# Point mutations in a minibinder against a YybH family protein

The target was a YybH family protein from Sphingomonadales.

Target sequence: MSKFRNQTGRGFSDLYRKKLRRFDKLCGKSKRLVAFFATLALAACSPANDDPETSAEAAFADYVAALNNGDVEVAASIYDDADGFHWIERGAVQYASAAEAANSLKASLRSGGKAKMRTDNVHVAEMGTDSALVSAHFEYTMFDDADKALFSFDGWMTVGMVRRKNGWKIAGGQTGPGAAEQE

Starting binder: MIYRFFLFEPDDNNEENIELVIVEAKDFLDLLIKLVDLAREGKVTAEKRVEIELGSEEDAAYL

The two are predicted to dock like this:
């Protein structure tokens, strides 16, 4: 049984196309200014009013979306730059600081290829008013410039999220393989 | 760092069709970029599921 046969890949594409159609429609209507201001208002207001689980999940989704859009500065801005940050991949510490993680994202973008991460089974545990644990199953797919899939792999990602004055941040995390599960 | 790639045929229920590739990379993201290069060379394809492990010093003999 393939873990990736849940058929939600269509959902990701549909979400992308739906957002593009919305922009086209808003551009053609006088409600453009309202949509623009509402977007800014939501960004300014949401972190202050949401509970930790909702706010941490939204920040995690923003991180995934930034990766998927190739927005390295946005993705890197979600890494917490306090002491103690570290990121683990496949059993080894890859980055001991937000700066190291950001530099690796920049280097990978220069080298080509497009990456898409799809997540499911997202679990959020509130650890207090200013912290949460987020885990998710993911599929990571690399595409060529013609949007042809080159390869994919899956796993589980777990991150510690902390509330800072300028939003929720990833204080560290890891991924592990999805295929290590015993049947 | 040294990584092991396991390449699985998508409809293969037996382990006879598992390929192992050893790759040295600076970090995990650099590894993914090197996998793109291998895919462009036809050594990794979208039909195969990839699993990735951290390798060991013994794997260096196969680089």
């Amino acid at each position: 049984m393939s873990k990736f046969r849940n058929q939600t890949g269509r959902g990701f594409s549909d979400l992308y196309r739906k957002k593009l159609r919305r922009f086209d429609k808003l551009c053609g209507k006088s409600k453009r200014l309202v949509a623009f201001f509402a977007t800014l208002a939501l960004a300014a207001c949401s972190p202050a009013n949401d509970d930790p689980e909702t706010s941490a999940e939204a920040a995690f989704a923003d991180y995934v979306a930034a990766l998927n859009n190739g927005d390295v500065e946005v993705a890197a801005s979600i890494y917490d730059d306090a002491d103690g940050f570290h990121w683990i991949e496949r059993g080894a510490v890859q980055y001991a600081s937000a700066a190291e993680a950001a530099n690796s994202l920049k280097a990978s973008l220069r080298s080509g290829g497009k990456a898409k991460m799809r997540t499911d089974n997202v679990h959020v545990a509130e650890m207090g008013t200013d912290s949460a644990l987020v885990s998710a199953h993911f599929e990571y797919t690399m595409f060529d410039d013609a949007d042809k899939a080159l390869f994919s792999f899956d796993g589980w990602m777990t991150v510690g999220m902390v509330r800072r004055k300028n939003g929720w941040k990833i204080a560290g995390g890891q991924t592990g393989p999805g295929a290590a599960e015993q049947e | 760092m040294i990584y092991r790639f396991f390449l699985f045929e998508p409809d293969d229920n037996n382990e006879e069709n598992i390929e192992l590739v050893i790759v040295e990379a600076k970090d995990f993201l650099d590894l993914l970029i090197k996998l793109v290069d291998l895919a462009r060379e036809g050594k990794v394809t979208a039909e195969k599921r990839v699993e990735i492990e951290l390798g060991s010093e013994e794997d260096a003999a196969y680089l």

All structures and binding outcomes here were predicted by computation, and none was measured.

## Trial 1: E47K

E47K left predicted affinity about the same as that of the starting design, which served as the first template. Neither glutamate nor lysine at this binder loop position made steady contact with the target, which probably explains why reversing the charge mattered so little. The mutation was not kept.

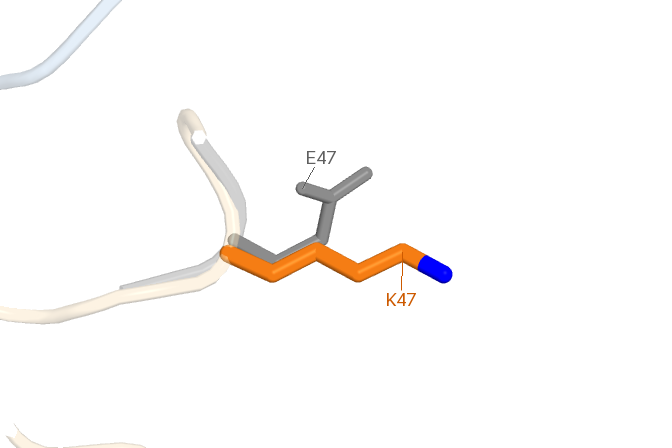
E47K, with no target residue near enough to draw; close-ups show the old side chain in gray, the new one in orange and target residues in blue. Here and below, any dashes link polar atoms that lie close in one sampled model; the description keeps to bonds found in a majority of the models.

## Trial 2: V44I

With V44I, predicted affinity was essentially unchanged. The binder adopted a different pose, yet isoleucine in this loop rested against target Phe151 just as valine had. The extra carbon found no new partner, and the template kept Val44.

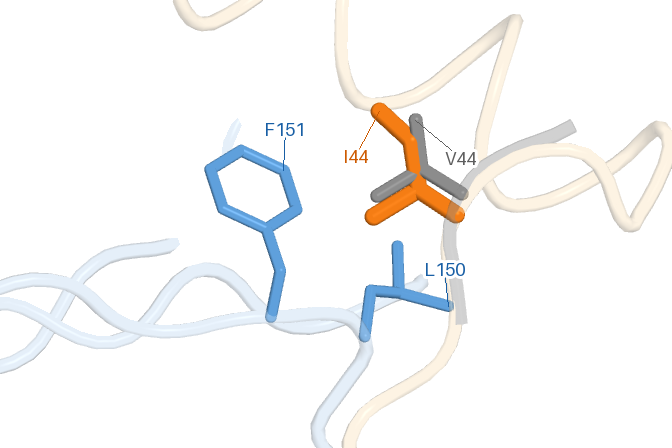
V44I beside target Leu150 and Phe151, with the old binder laid onto the new pose.

## Trial 3: I33Q

I33Q made no real difference to predicted affinity. In the binder's first helix, Ile33 had lain against target Ser108 and Ser111. Glutamine kept the Ser111 contact and hydrogen-bonded to the backbone of target Gly112. This polar patch seemed to accept either kind of side chain, and Ile33 stayed.

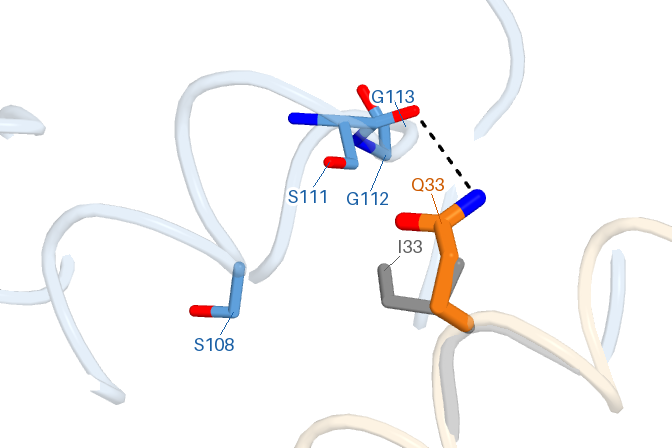
I33Q with target Ser108, Ser111, Gly112 and Gly113, the old binder superposed on the new pose.

## Trial 4: V50M

V50M gave higher predicted affinity. From the binder's third strand, valine had only grazed target Phe151, Ser152 and Phe153, whereas methionine packed against both phenylalanines. Its longer, flexible, nonpolar side chain probably reached aromatic surface that valine could not. As the pose shifted, binder Asp27 lost its hydrogen bond to target Tyr95, and binder Val44 came away from target Phe151. This variant became the template.

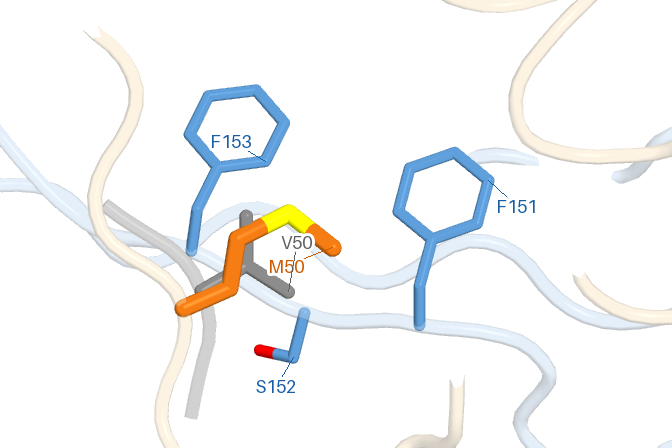
V50M next to target Phe151, Ser152 and Phe153, with the old binder laid onto the new pose.

## Trial 5: F28K

Predicted affinity was far lower with F28K. At the start of the binder's first helix, Phe28 had nestled against target Glu89, Arg90 and Phe153 and made a backbone hydrogen bond to target Gln94. The variant could not be placed reliably, so its contacts were unknown. Swapping a broad ring for a positive charge near Arg90 plausibly disrupted an anchor. Phe28 was retained.

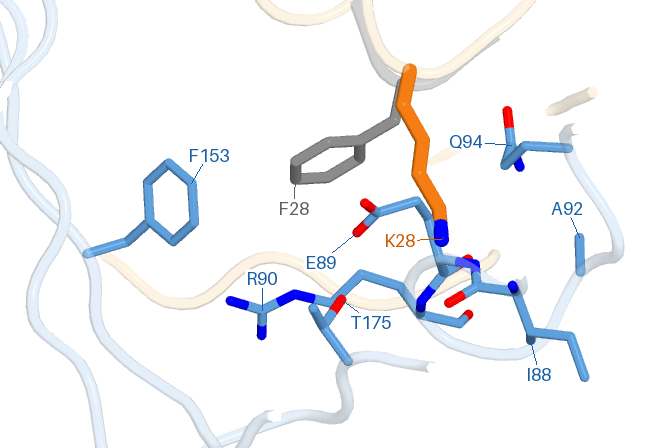
F28K laid onto the earlier design's pose, among target residues including Glu89, Arg90, Gln94 and Phe153.

## Trial 6: E16W

After E16W, predicted affinity stayed level with the template's. The pose moved, but this binder loop position had no lasting target contact with either side chain. A large aromatic group apparently added little without a surface to settle on, and it was not carried forward.

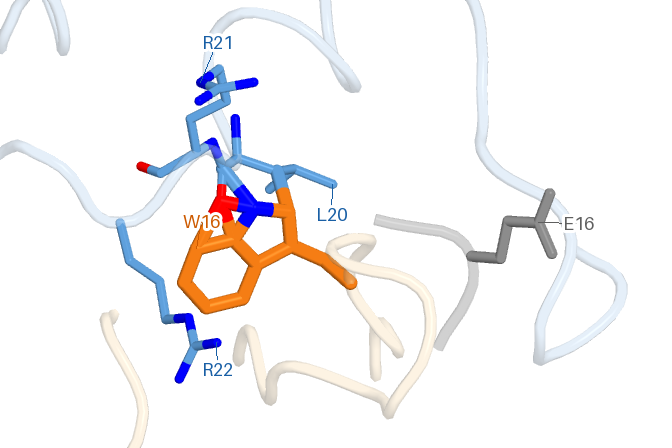
E16W with target Leu20, Arg21 and Arg22, the old binder overlaid on the new pose.

## Trial 7: L29P

L29P produced no clear change in predicted affinity. Binder Leu29 had touched target Ser104 and Ser108, while proline touched Ser104 and Ala107. Binder Leu32 exchanged target Phe153 for Met142, binder Ile33 reached target Arg110, and binder Phe28 lost its backbone hydrogen bond to target Gln94. These changes may have balanced, and proline is often tolerated in a helix's first turn, where this one sat. The template kept leucine.

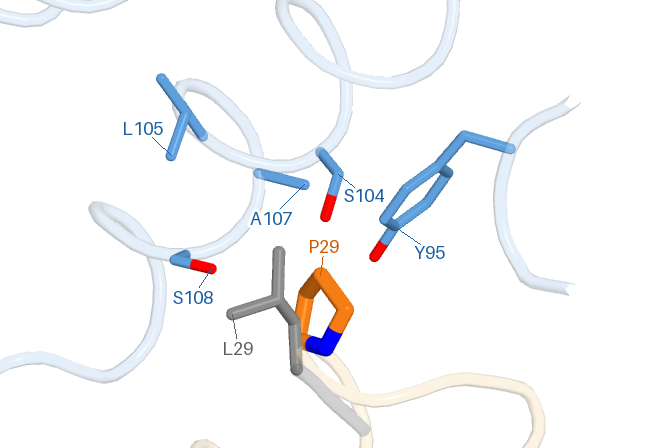
L29P near target Tyr95, Ser104, Leu105, Ala107 and Ser108.

## Trial 8: A39V

A39V lowered predicted affinity and was dropped. Both side chains met target Leu150 from the binder's first helix. With valine, however, binder Ala46 lost its contact with target Ala149 and its backbone-to-backbone hydrogen bond with Leu150. The branched side chain may have crowded this edge of the interface, a cost that new contacts elsewhere, such as binder Val36 on target Phe151, did not offset.

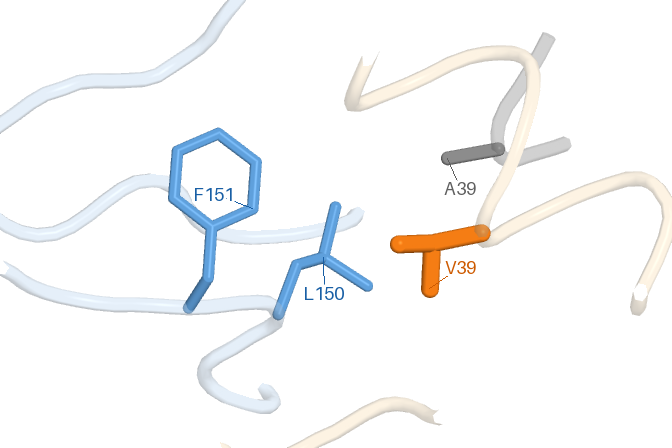
A39V beside target Leu150 and Phe151.

## Trial 9: I52E

With I52E, predicted affinity fell far below the template's. Ile52, in the binder's third strand, had leaned on target Phe153 and formed a backbone hydrogen bond to target Arg90. No trustworthy pose emerged for the variant. Glutamate could in principle pair with arginine, but the likelier effect was to force a charge into a nonpolar contact. Isoleucine stayed.

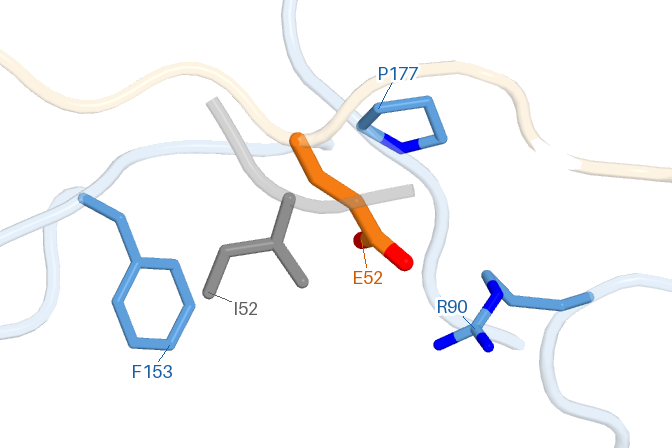
I52E with target Arg90, Phe153 and Pro177.

## Trial 10: L35F

Predicted affinity came out lower for L35F. Phenylalanine in the binder's first helix contacted target Phe151 as leucine had, but binder Leu32 lost its own contact with that ring. Binder Val44 regained it, and binder Asp27 again bonded to target Tyr95. The bulkier side chain may have displaced better-fitting packing, and the template retained Leu35.

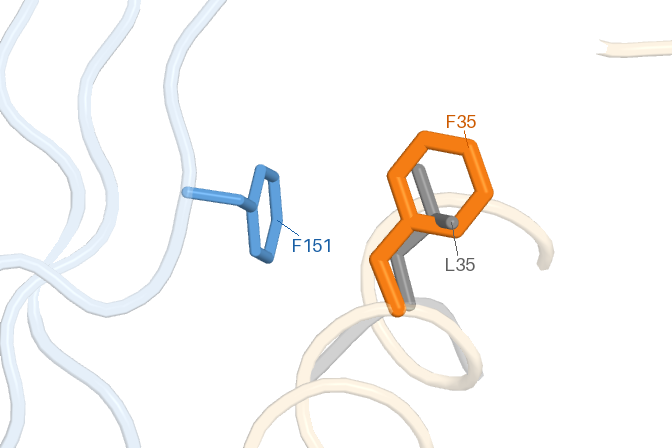
L35F and target Phe151, with the old binder laid onto the new pose.

## Trial 11: D27A

D27A led to lower predicted affinity and was not kept. In the template, this binder loop residue only brushed target Gln94, Tyr95 and Ser104. Alanine packed against Tyr95, while binder Val36 lost target Leu150. Aspartate had hydrogen-bonded to Tyr95 in several other models, so losing that option may have mattered, although the template's own contacts did not establish this.

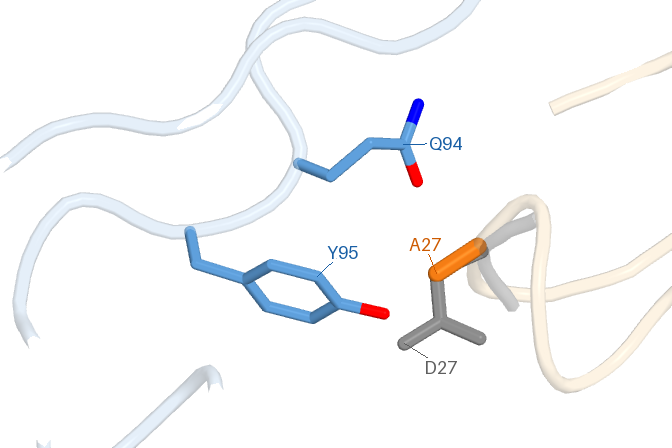
D27A by target Gln94 and Tyr95, the old binder superposed on the new pose.

## Trial 12: F28L

For F28L, predicted affinity was lower. Leucine merely skimmed target Glu89 and Tyr95, giving up the ring's packing on target Glu89, Arg90 and Phe153. The backbone bond to target Gln94 also went, as did binder Leu32's contact with Phe153. Since L29P had lost those same interactions without penalty, the missing ring was the likelier cause. Nonpolar character alone seemed insufficient, and Phe28 remained.

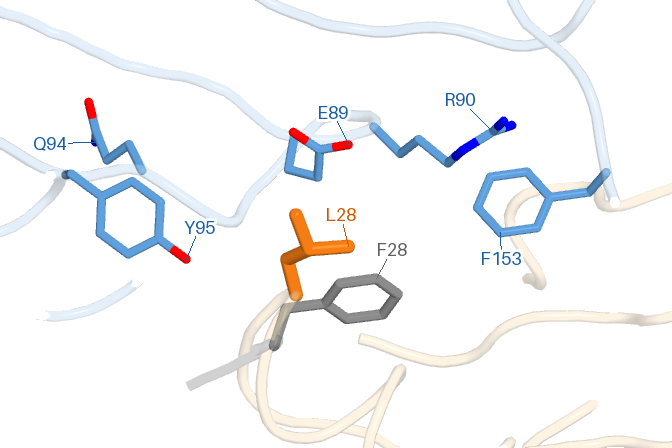
F28L among target Glu89, Arg90, Gln94, Tyr95 and Phe153.

## Trial 13: Y62W

Y62W left predicted affinity roughly where it was. In the binder's second helix, tyrosine had scarcely reached target Phe4, and tryptophan lay against target Phe23 in a shifted pose. That contact fell outside the main binding site and apparently added little. The template was unchanged.

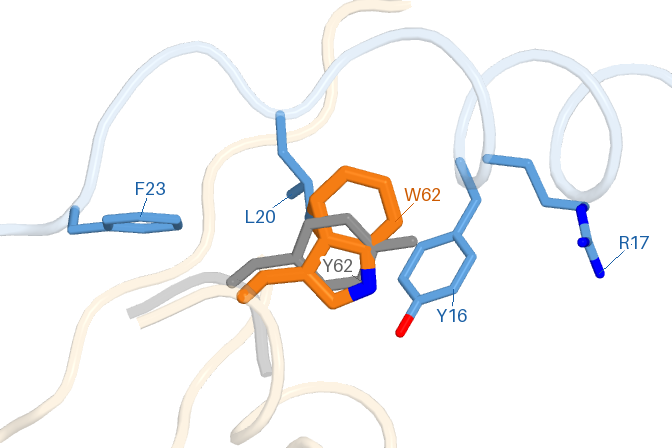
Y62W with target Tyr16, Arg17, Leu20 and Phe23, the old binder overlaid on the new pose.

## Trial 14: T45Y

T45Y resulted in lower predicted affinity. Threonine in this binder loop had lightly touched target Leu150 and Phe151, and tyrosine made only a glancing contact with Leu150. Elsewhere, binder Val36 and Val44 gained packing on Phe151, and binder Asp27 bonded to target Tyr95, so the contacts did not explain the decline. Thr45 was kept.

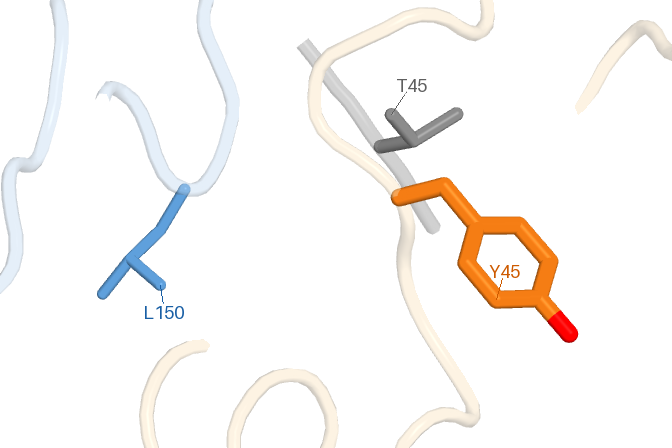
T45Y beside target Leu150.

## Trial 15: Y3W

Predicted affinity was higher with Y3W. In the template's first strand, Tyr3 had made only marginal contact with target Gln94. Tryptophan packed against both Gln94 and target Arg90, and the shifted pose restored binder Asp27's hydrogen bond to target Tyr95. The broader indole ring probably suited the long side chains and flat end groups of arginine and glutamine. Y3W joined V50M in the template.

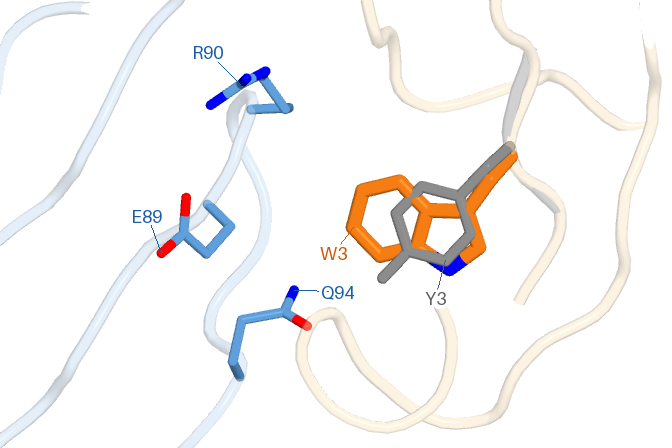
Y3W with target Glu89, Arg90 and Gln94, the old binder laid onto the new pose.

## Trial 16: F8Q

F8Q had no appreciable effect on predicted affinity. Neither residue at this position in the binder's first strand engaged the target consistently, so the interface presumably did not depend on the ring. The template kept Phe8.

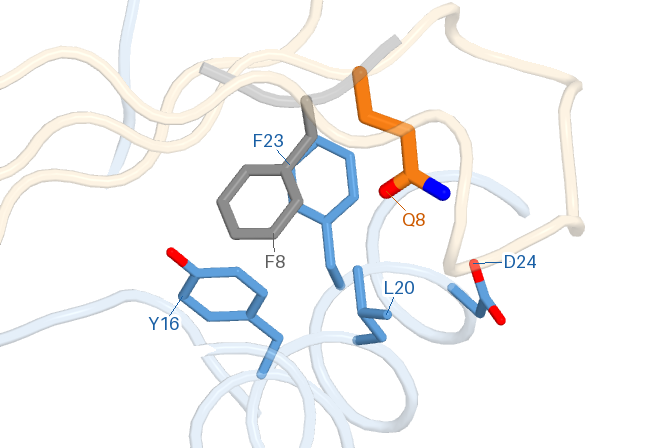
F8Q with target Tyr16, Leu20, Phe23 and Asp24.

## Trial 17: F5I

F5I gave far higher predicted affinity and was carried forward. Neither side chain at this position in the binder's first strand held a steady target contact, so direct packing could not explain the gain. The pose shifted, and binder Leu29 gained a backbone hydrogen bond to target Tyr95. Isoleucine is smaller and favors strands, so it may have adjusted the binder's own packing and improved the fit indirectly.

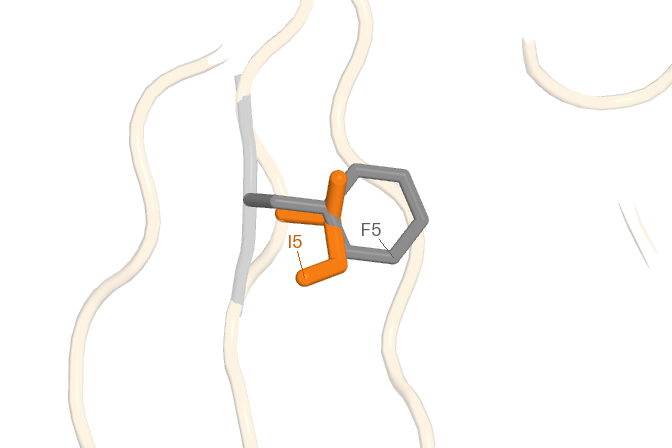
F5I, with no target residue close enough to be drawn.

## The best design and what the target wants

The best design carried Y3W/F5I/V50M. Its predicted affinity was far higher than the starting design's, and its interface was modelled with confidence.

Final binder: MIWRIFLFEPDDNNEENIELVIVEAKDFLDLLIKLVDLAREGKVTAEKRMEIELGSEEDAAYL

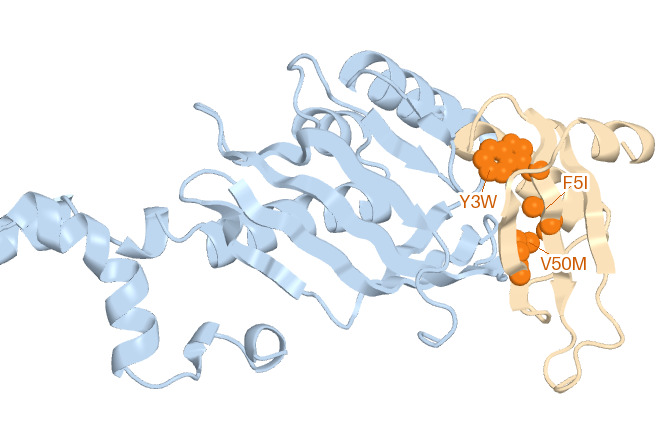
The whole final complex, with the target in pale blue, the binder in pale orange and the Y3W/F5I/V50M side chains as orange spheres.

The predictions favor nonpolar cover over the target strand bearing Leu150, Phe151 and Phe153. Binder Leu32, Leu35, Val36, Ala39, Ala46 and Ile52 supplied it, along with the longer reach of Met50. Around target Glu89, Arg90 and Gln94, they favor aromatic rings, with phenylalanine at binder position 28 and tryptophan at 3. They also prefer aspartate at binder position 27, which finally hydrogen-bonded to target Tyr95 and Ser104, and isoleucine at 5, although it made no steady target contact.

The predictions argue most strongly against lysine at binder position 28 and glutamate at 52, both of which put charge where nonpolar packing had been. They also disfavor leucine at 28, alanine at 27, and the bulkier residues tried at 35, 39 and 45 beside target Leu150 and Phe151.